Client: My target is a bacterial STAS domain-containing protein, possibly just one domain of it: MLKLLLRDGEAFEGETALDLVRAMKGASMLSDVKDVLHYVAAVQGRLKEIEGIELTLTGEKLDDRCESFARELERLGLARLQHLSGADLDQVEHMVRETARLLNAGDLPGAWKFLRPKLRLTPDELGELDRRVGLHTKKED

My starting design is a 72-residue minibinder: MVEEIKEKLEEYFKMGNVEEYAKEIRRLTKEVKANADKFSEEEREEIKEIIEDALADLILLAYLEKKKKESQ

In silico complex, binder last:
Amino acid sequence: MLKLLLRDGEAFEGETALDLVRAMKGASMLSDVKDVLHYVAAVQGRLKEIEGIELTLTGEKLDDRCESFARELERLGLARLQHLSGADLDQVEHMVRETARLLNAGDLPGAWKFLRPKLRLTPDELGELDRRVGLHTKKED
Amino acid sequence: MVEEIKEKLEEYFKMGNVEEYAKEIRRLTKEVKANADKFSEEEREEIKEIIEDALADLILLAYLEKKKKESQ
């Protein structure tokens, strides 16, 4: 399962990169272009001509091409691509190890500074921890 | 499975020992990662959220422990 969040707040989902780009095409002003490959090429061309932004697309197979397209949008800061897979567990393990290391070193401010931007807490939950921890290395009182 | 992880972390959090809680979070994370192929993608996402919440609770416990040491 993949999710793509555009800068304007629009989000699209798909089980594959192909399904994701199909959803994007279907919601776009380019929805009537022949197929997904033509849609990707049209977006590539418009970004270059209008924004001066170059997408470097790879892959010959349809799904590979769509994955390259989504990755390029993320690389250029035009979207965020989320993979809902076991790779997130590797990321979480890194968070656990680094947080533990910093706490064992007695660096509570460092541990919170490292962890805070990675948590998916509500604004209220984040604010509560910020107040309680009193370790506002970034907040500036 | 997923409920067992959540219950175990809640149990350790109630103990209030920062060092033991951190060890248990790390142990469970390694166990889940070693057995990642036995969980659905939905279960993996849920586990990720549970562990993230546990890390936030660990920060809170560490803060509370520091405040207790500072009290008279």

How does it sit?

Consultant: Its second and third helices face the target. Binder Ile25, Thr29, Val32 and Ile51 cover target Leu89, Val92 and Val96, while binder Leu55, Leu58 and Ile59 meet a nonpolar patch that includes Leu103, Trp112 and Leu115. Salt bridges join binder Lys33 to target Asp90 and Glu93, and binder Glu45 and Glu52 to target Arg120. All structures and outcomes here are computed predictions, untested by experiment.

Client: What does K48V+K66E do?

Consultant: It ranks about level with the start, which stays. Binder Val48 keeps the contact with target Val92 and removes a positive charge near target Arg120, while binder Glu66 settles against target Leu108. Together these bring no net benefit.

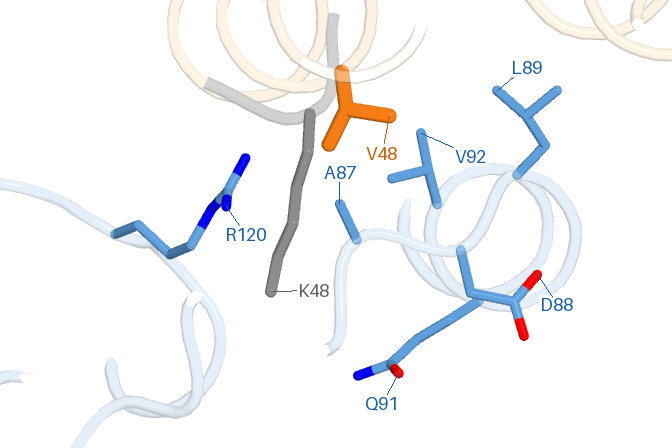
Binder K48V near target Val92 and Arg120, with the old side chain gray, the new one orange and target residues blue. Dashes in these pictures mark polar contacts in a single prediction; some don't hold up in repeat predictions, and the text doesn't count them.

Client: And R26K+K33I+R44W?

Consultant: It ranks far worse, and the binder has no reliable placement. Isoleucine cannot form binder Lys33's salt bridges to target Asp90 and Glu93. That is a plausible cause, though the bulky tryptophan could also contribute.

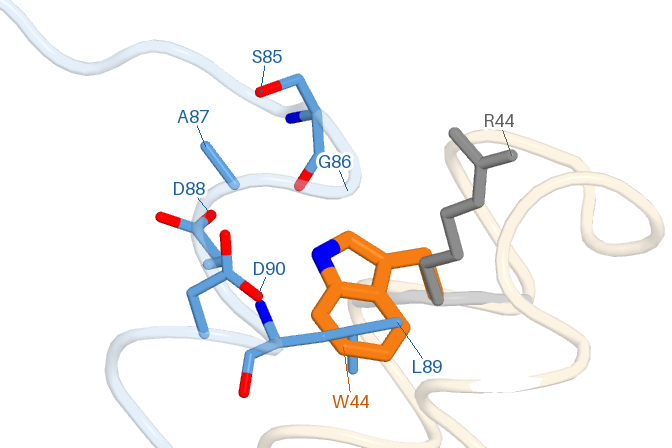
R44W, overlaid on the earlier design's pose, near target Gly86, Asp88 and Leu89.

Client: How about E45D+A56L?

Consultant: The ranking hardly moves. Binder Leu56 reaches target Leu119, Leu121 and Leu129, which alanine only grazes, but the shorter binder Asp45 loses the salt bridge to target Arg120. Gain and loss may cancel.

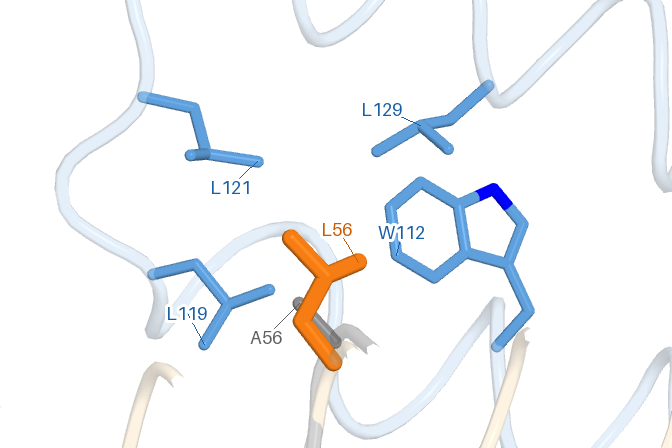
A56L beside target Leu119, Leu121 and Leu129.

Client: What happens with T29W+E45Q+A56M?

Consultant: The modelled interface deteriorates. Binder Trp29 lies against target Leu89 and Val92 instead of Val96, and binder Val32 loses its hold on that leucine. The binder's neutral Gln45 gives up the bridge to target Arg120. New packing by binder Met56 on target Leu121 and Leu129 apparently cannot compensate.

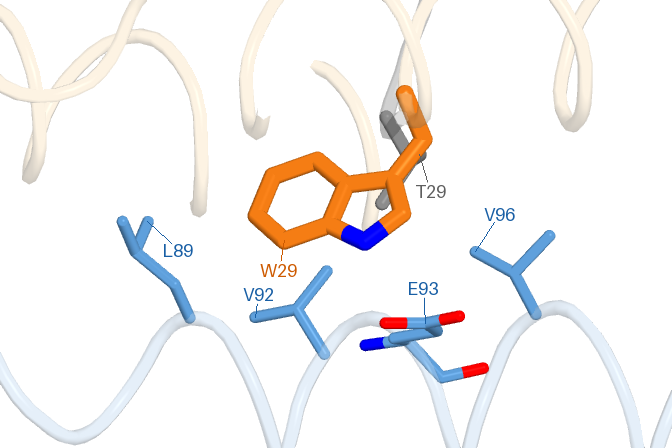
T29W among target Leu89, Val92, Glu93 and Val96.

Client: What about R26L+A62T?

Consultant: It is roughly a tie, so the start remains the best design so far. Binder Leu26 rests against target Arg97, replacing a like charge, and binder Thr62 meets target Leu103 and Leu108. These reasonable contacts do not explain the lack of gain.

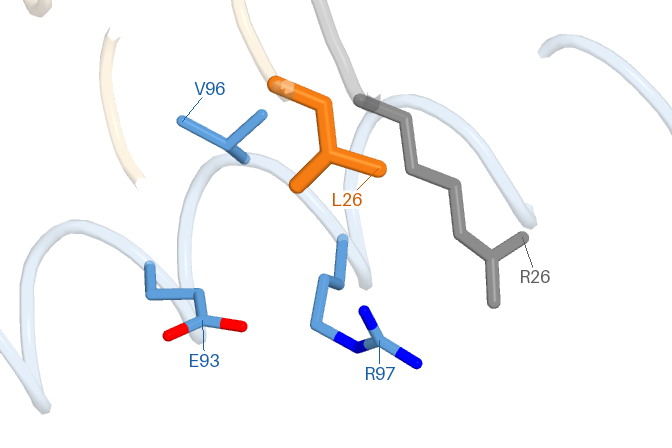
R26L near target Glu93, Val96 and Arg97.

Client: And T29R+L60Y?

Consultant: That variant comes out far behind in the prediction, with no dependable binding arrangement. Binder Thr29 sits against target Glu93 and Val96, where a long arginine may not fit, although the tyrosine's effect cannot be separated.

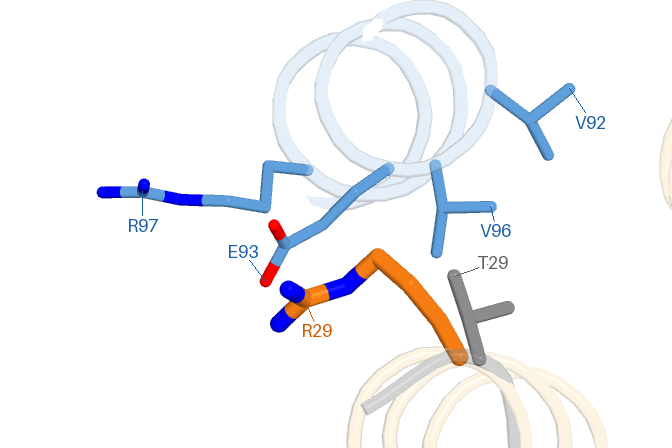
T29R, superimposed on the earlier design's pose, near target Glu93, Val96 and Arg97.

Client: How does V32D+I59F fare?

Consultant: It is far inferior by the score, and its position on the target is uncertain. Aspartate puts a charge where binder Val32 covers target Leu89. Phenylalanine may crowd the pocket that binder Ile59 fills between target Leu108, Ala111, Trp112 and Leu115. Either could be responsible.

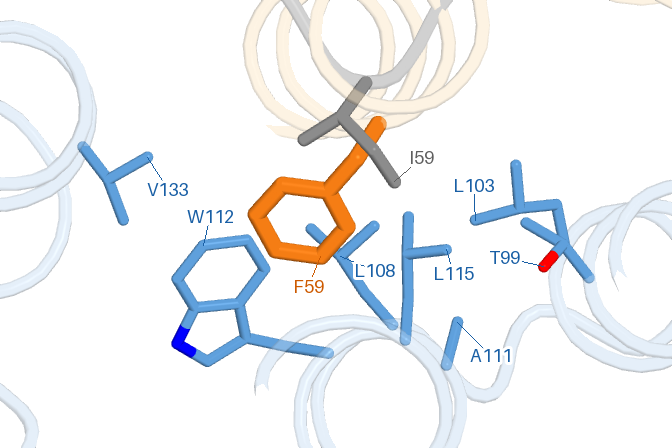
I59F among target Leu108, Ala111, Trp112 and Leu115.

Client: What of R44N+A62K?

Consultant: It ranks worse. Binder Asn44 largely loses arginine's contact with target Leu89. Binder Lys62 reaches target Leu103 and Leu108, but a charge beside those leucines may cost more than the packing returns.

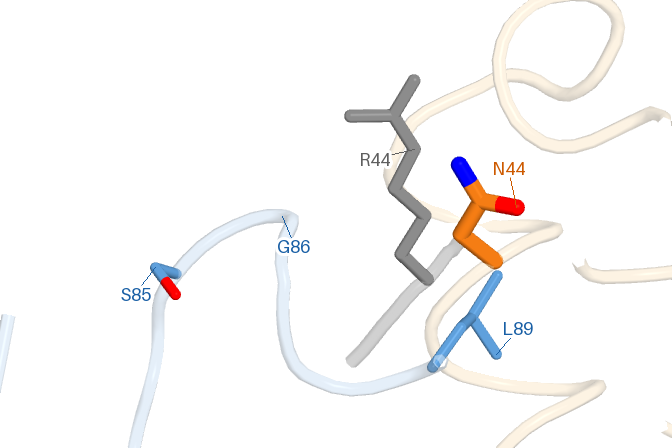
R44N near target Ser85, Gly86 and Leu89.

Client: And E52K+L58V?

Consultant: It is predicted to bind more weakly, with no trustworthy pose to inspect. Reversing binder Glu52's charge would turn attraction to target Arg120 into repulsion, and shortening binder Leu58 may loosen its contact with target Leu103.

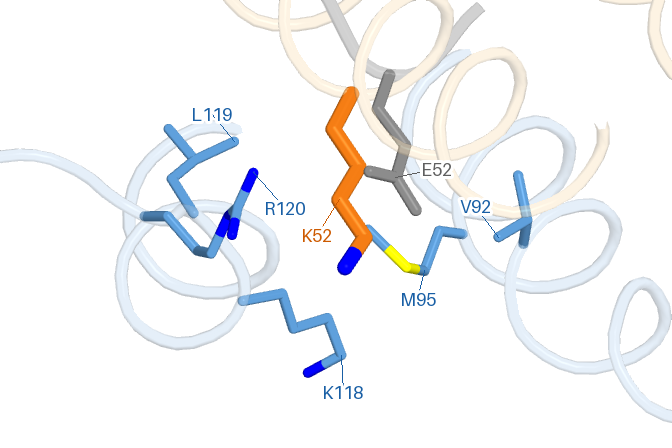
E52K near target Met95, Leu119 and Arg120.

Client: What does R26L+K66R give?

Consultant: It comes out ahead in the prediction and becomes the best design so far. Binder Leu26 again trades a like charge for packing against target Arg97. Binder Arg66 leans on target Leu108 and hydrogen-bonds to the backbone of target Gly106, while binder Thr29 slips off target Val96. The earlier tie involving R26L suggests that the arginine helps, but neither replacement appears alone.

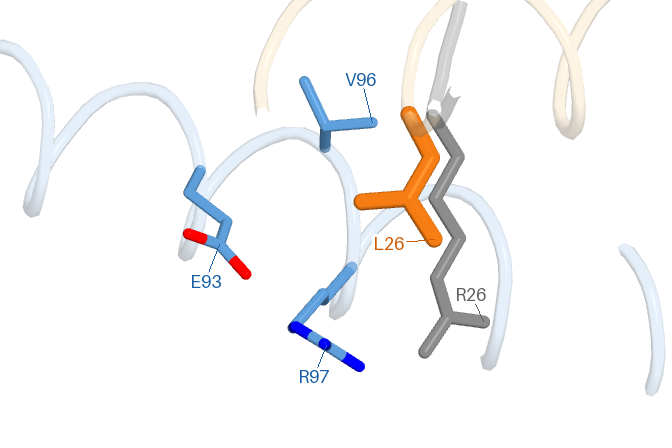
R26L alongside target Val96 and Arg97.

Client: Building on that, what about T29S+K30E+E52Q?

Consultant: It is inferior by the score. Binder Ser29 loses threonine's packing against target Val92 and Glu93. Binder Glu30 gains a salt bridge to target Arg97 but also approaches the negative Glu93, and binder Gln52 keeps the contact with target Leu119. Lost packing and new repulsion may outweigh the bridge.

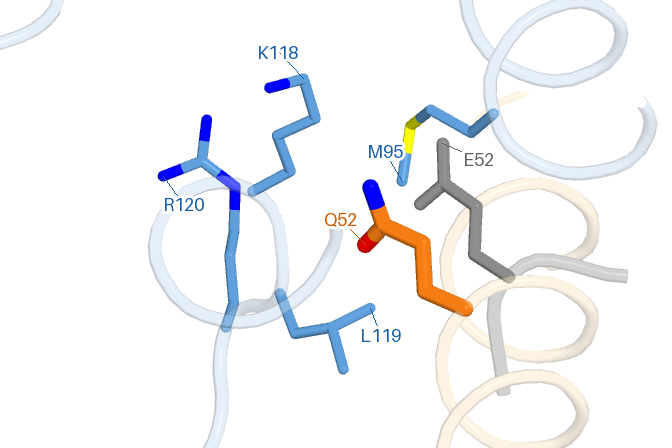
E52Q beside target Leu119 and Arg120.

Client: And E49N+I59K?

Consultant: It ranks far worse, and no convincing complex emerges. Binder Glu49 has no steady contact to lose, so suspicion falls on replacing binder Ile59, since lysine would bring a charge into the nonpolar pocket around target Trp112.

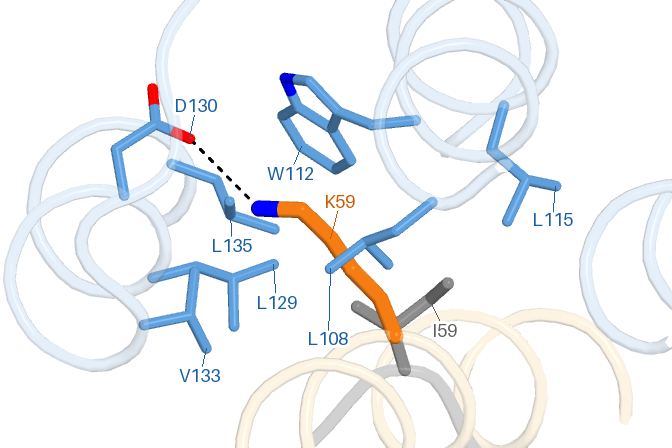
I59K near target Leu108, Trp112 and Leu115.

Client: How about T29M+A62I?

Consultant: It falls far behind in the prediction, leaving the binder's placement unresolved. Binder Thr29 already touches target Val92 and Glu93, and binder Ala62 now touches target Leu103, so larger side chains may overfill either site.

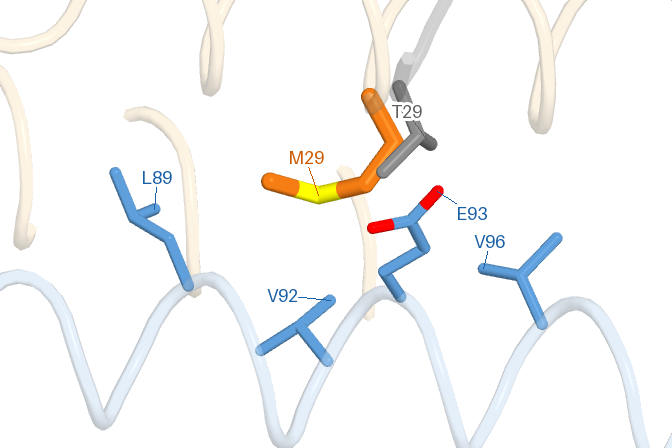
T29M near target Val92, Glu93 and Val96.

Client: What happens with K33H+I51Y?

Consultant: Predicted binding is much weaker, and the pose is unreliable. Histidine, shorter and mostly neutral, probably cannot sustain binder Lys33's bridges to target Asp90 and Glu93. Tyrosine may also be too large where binder Ile51 meets target Val92.

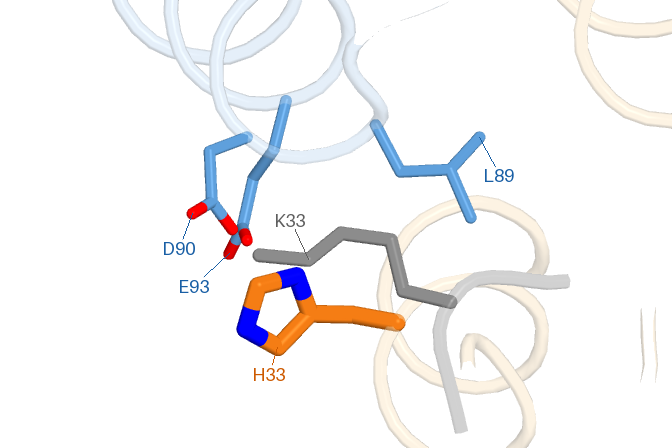
K33H beside target Leu89, Asp90 and Glu93.

Client: And R44K+E45D+L55M?

Consultant: The modelled interface improves, and all three replacements carry forward. Binder Lys44 sits against target Leu89, which arginine only brushes in the preceding best design. Binder Asp45 keeps the salt bridge to target Arg120, adds a backbone hydrogen bond to it, and no longer lies near the negative target Asp88. Binder Met55 retains target Val96, Thr99 and Leu115 but leaves Met95, and binder Glu49 gains contact with target Arg120. No single replacement earns the credit. Since E45D loses the bridge in an earlier variant, its effect seems to depend on context.

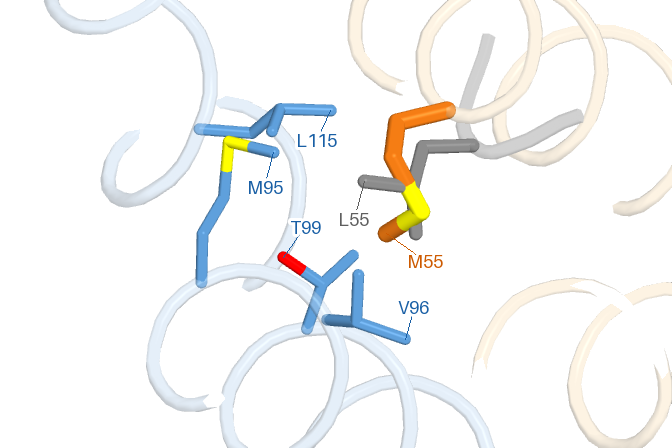
L55M among target Met95, Val96, Thr99 and Leu115.

Client: From there, what does I51M+L60N do?

Consultant: It ranks about the same and is not kept. Binder Met51 covers target Val92 as isoleucine does, and binder Asn60 exchanges packing on target Arg132 for a hydrogen bond. These look like even trades.

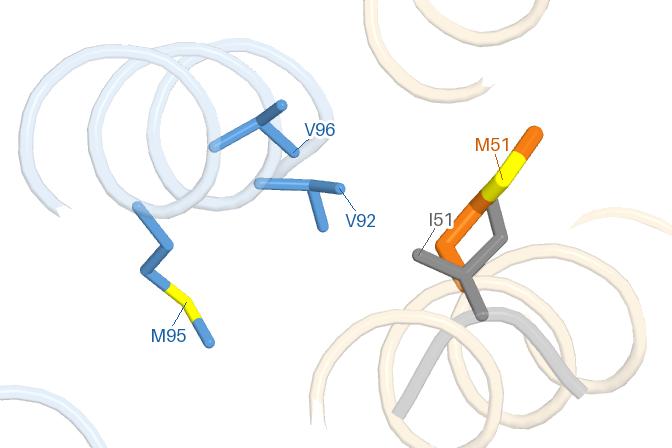
I51M near target Val92, Met95 and Val96.

Client: What about A22S+E42K+K48A?

Consultant: The prediction is essentially unchanged, so the best design so far stands. Binder Ala48 loses lysine's bridge to target Asp88 and most of its contact with target Val92, while binder Ser22 and Lys42 make little or no contact. New packing by binder Asp45 on target Leu84, and binder Tyr63 on target His136, may compensate.

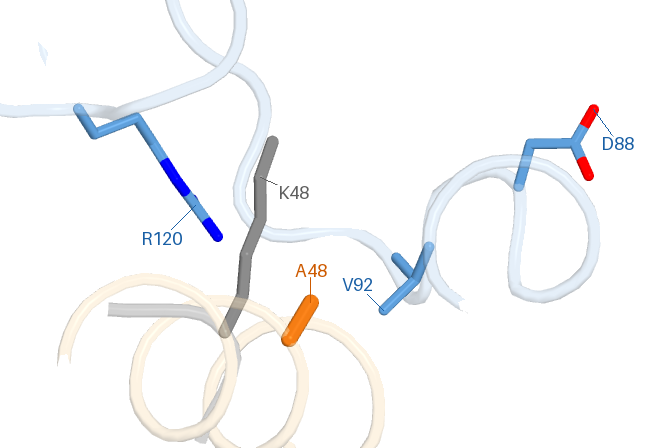
K48A near target Asp88, Val92 and Arg120.

Client: And E42Q+E52D?

Consultant: It is superior by the score, and both replacements are kept. Binder Asp52 stays on target Leu119, giving up target Met95 and the Arg120 salt bridge for a hydrogen bond to that arginine's backbone. Binder Gln42, like the glutamate before it, has no steady contact. Binder Glu41 and Asp45 now meet target Gly86, the aspartate through a hydrogen bond to its backbone, while binder Lys48 and Glu49 lose some packing. A closer fit against the target's loops may explain the gain.

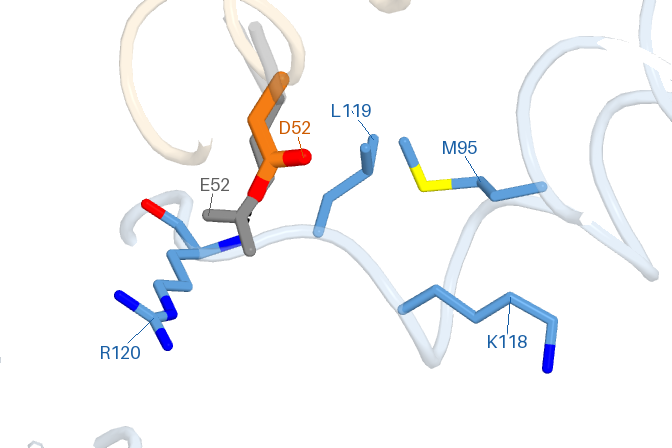
E52D beside target Met95, Leu119 and Arg120.

Client: Which design is best overall?

Consultant: The one carrying R26L+E42Q+R44K+E45D+E52D+L55M+K66R, which ranks far better than the start and has a confidently predicted interface: MVEEIKEKLEEYFKMGNVEEYAKEILRLTKEVKANADKFSEQEKDEIKEIIDDAMADLILLAYLERKKKESQ

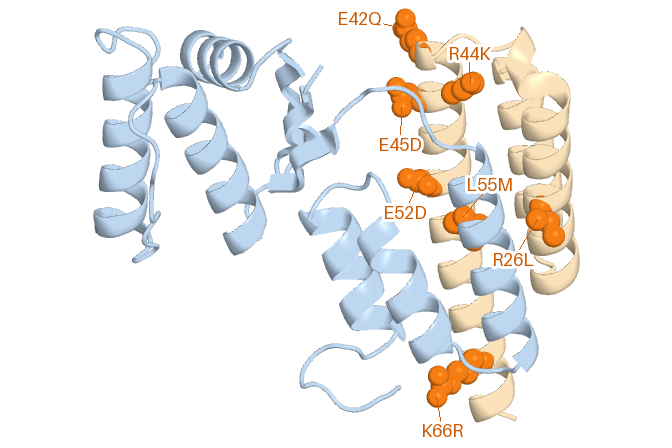
The whole final complex, with the target pale blue, the binder pale orange and side chains that differ from the start as orange spheres.

Client: What does this target want from a binder?

Consultant: The predictions favor a nonpolar core of moderately sized side chains. Binder Ile25, Leu26, Val32 and Ile51 cover target Leu89, Val92 and Val96, while binder Met55, Leu58 and Ile59 fill the patch around target Leu103, Trp112 and Leu115. They also favor compact residues at binder positions 29 and 62, namely threonine and alanine.

Around that core, they favor binder Lys33 facing target Asp90 and Glu93, Lys44 against target Leu89, and short acids at binder positions 45 and 52 engaging the loops at target Gly86 and Arg120. Binder Arg66 is retained, though it is not among the final contacts, and binder position 48 appears tolerant.

Because the replacements come in groups, the cautions are inferences: avoid charges at binder positions 32, 59 and 62, large rings at 51 and 59, extra bulk at 29, and loss of the positive charge at 33 or the negative charge at 52.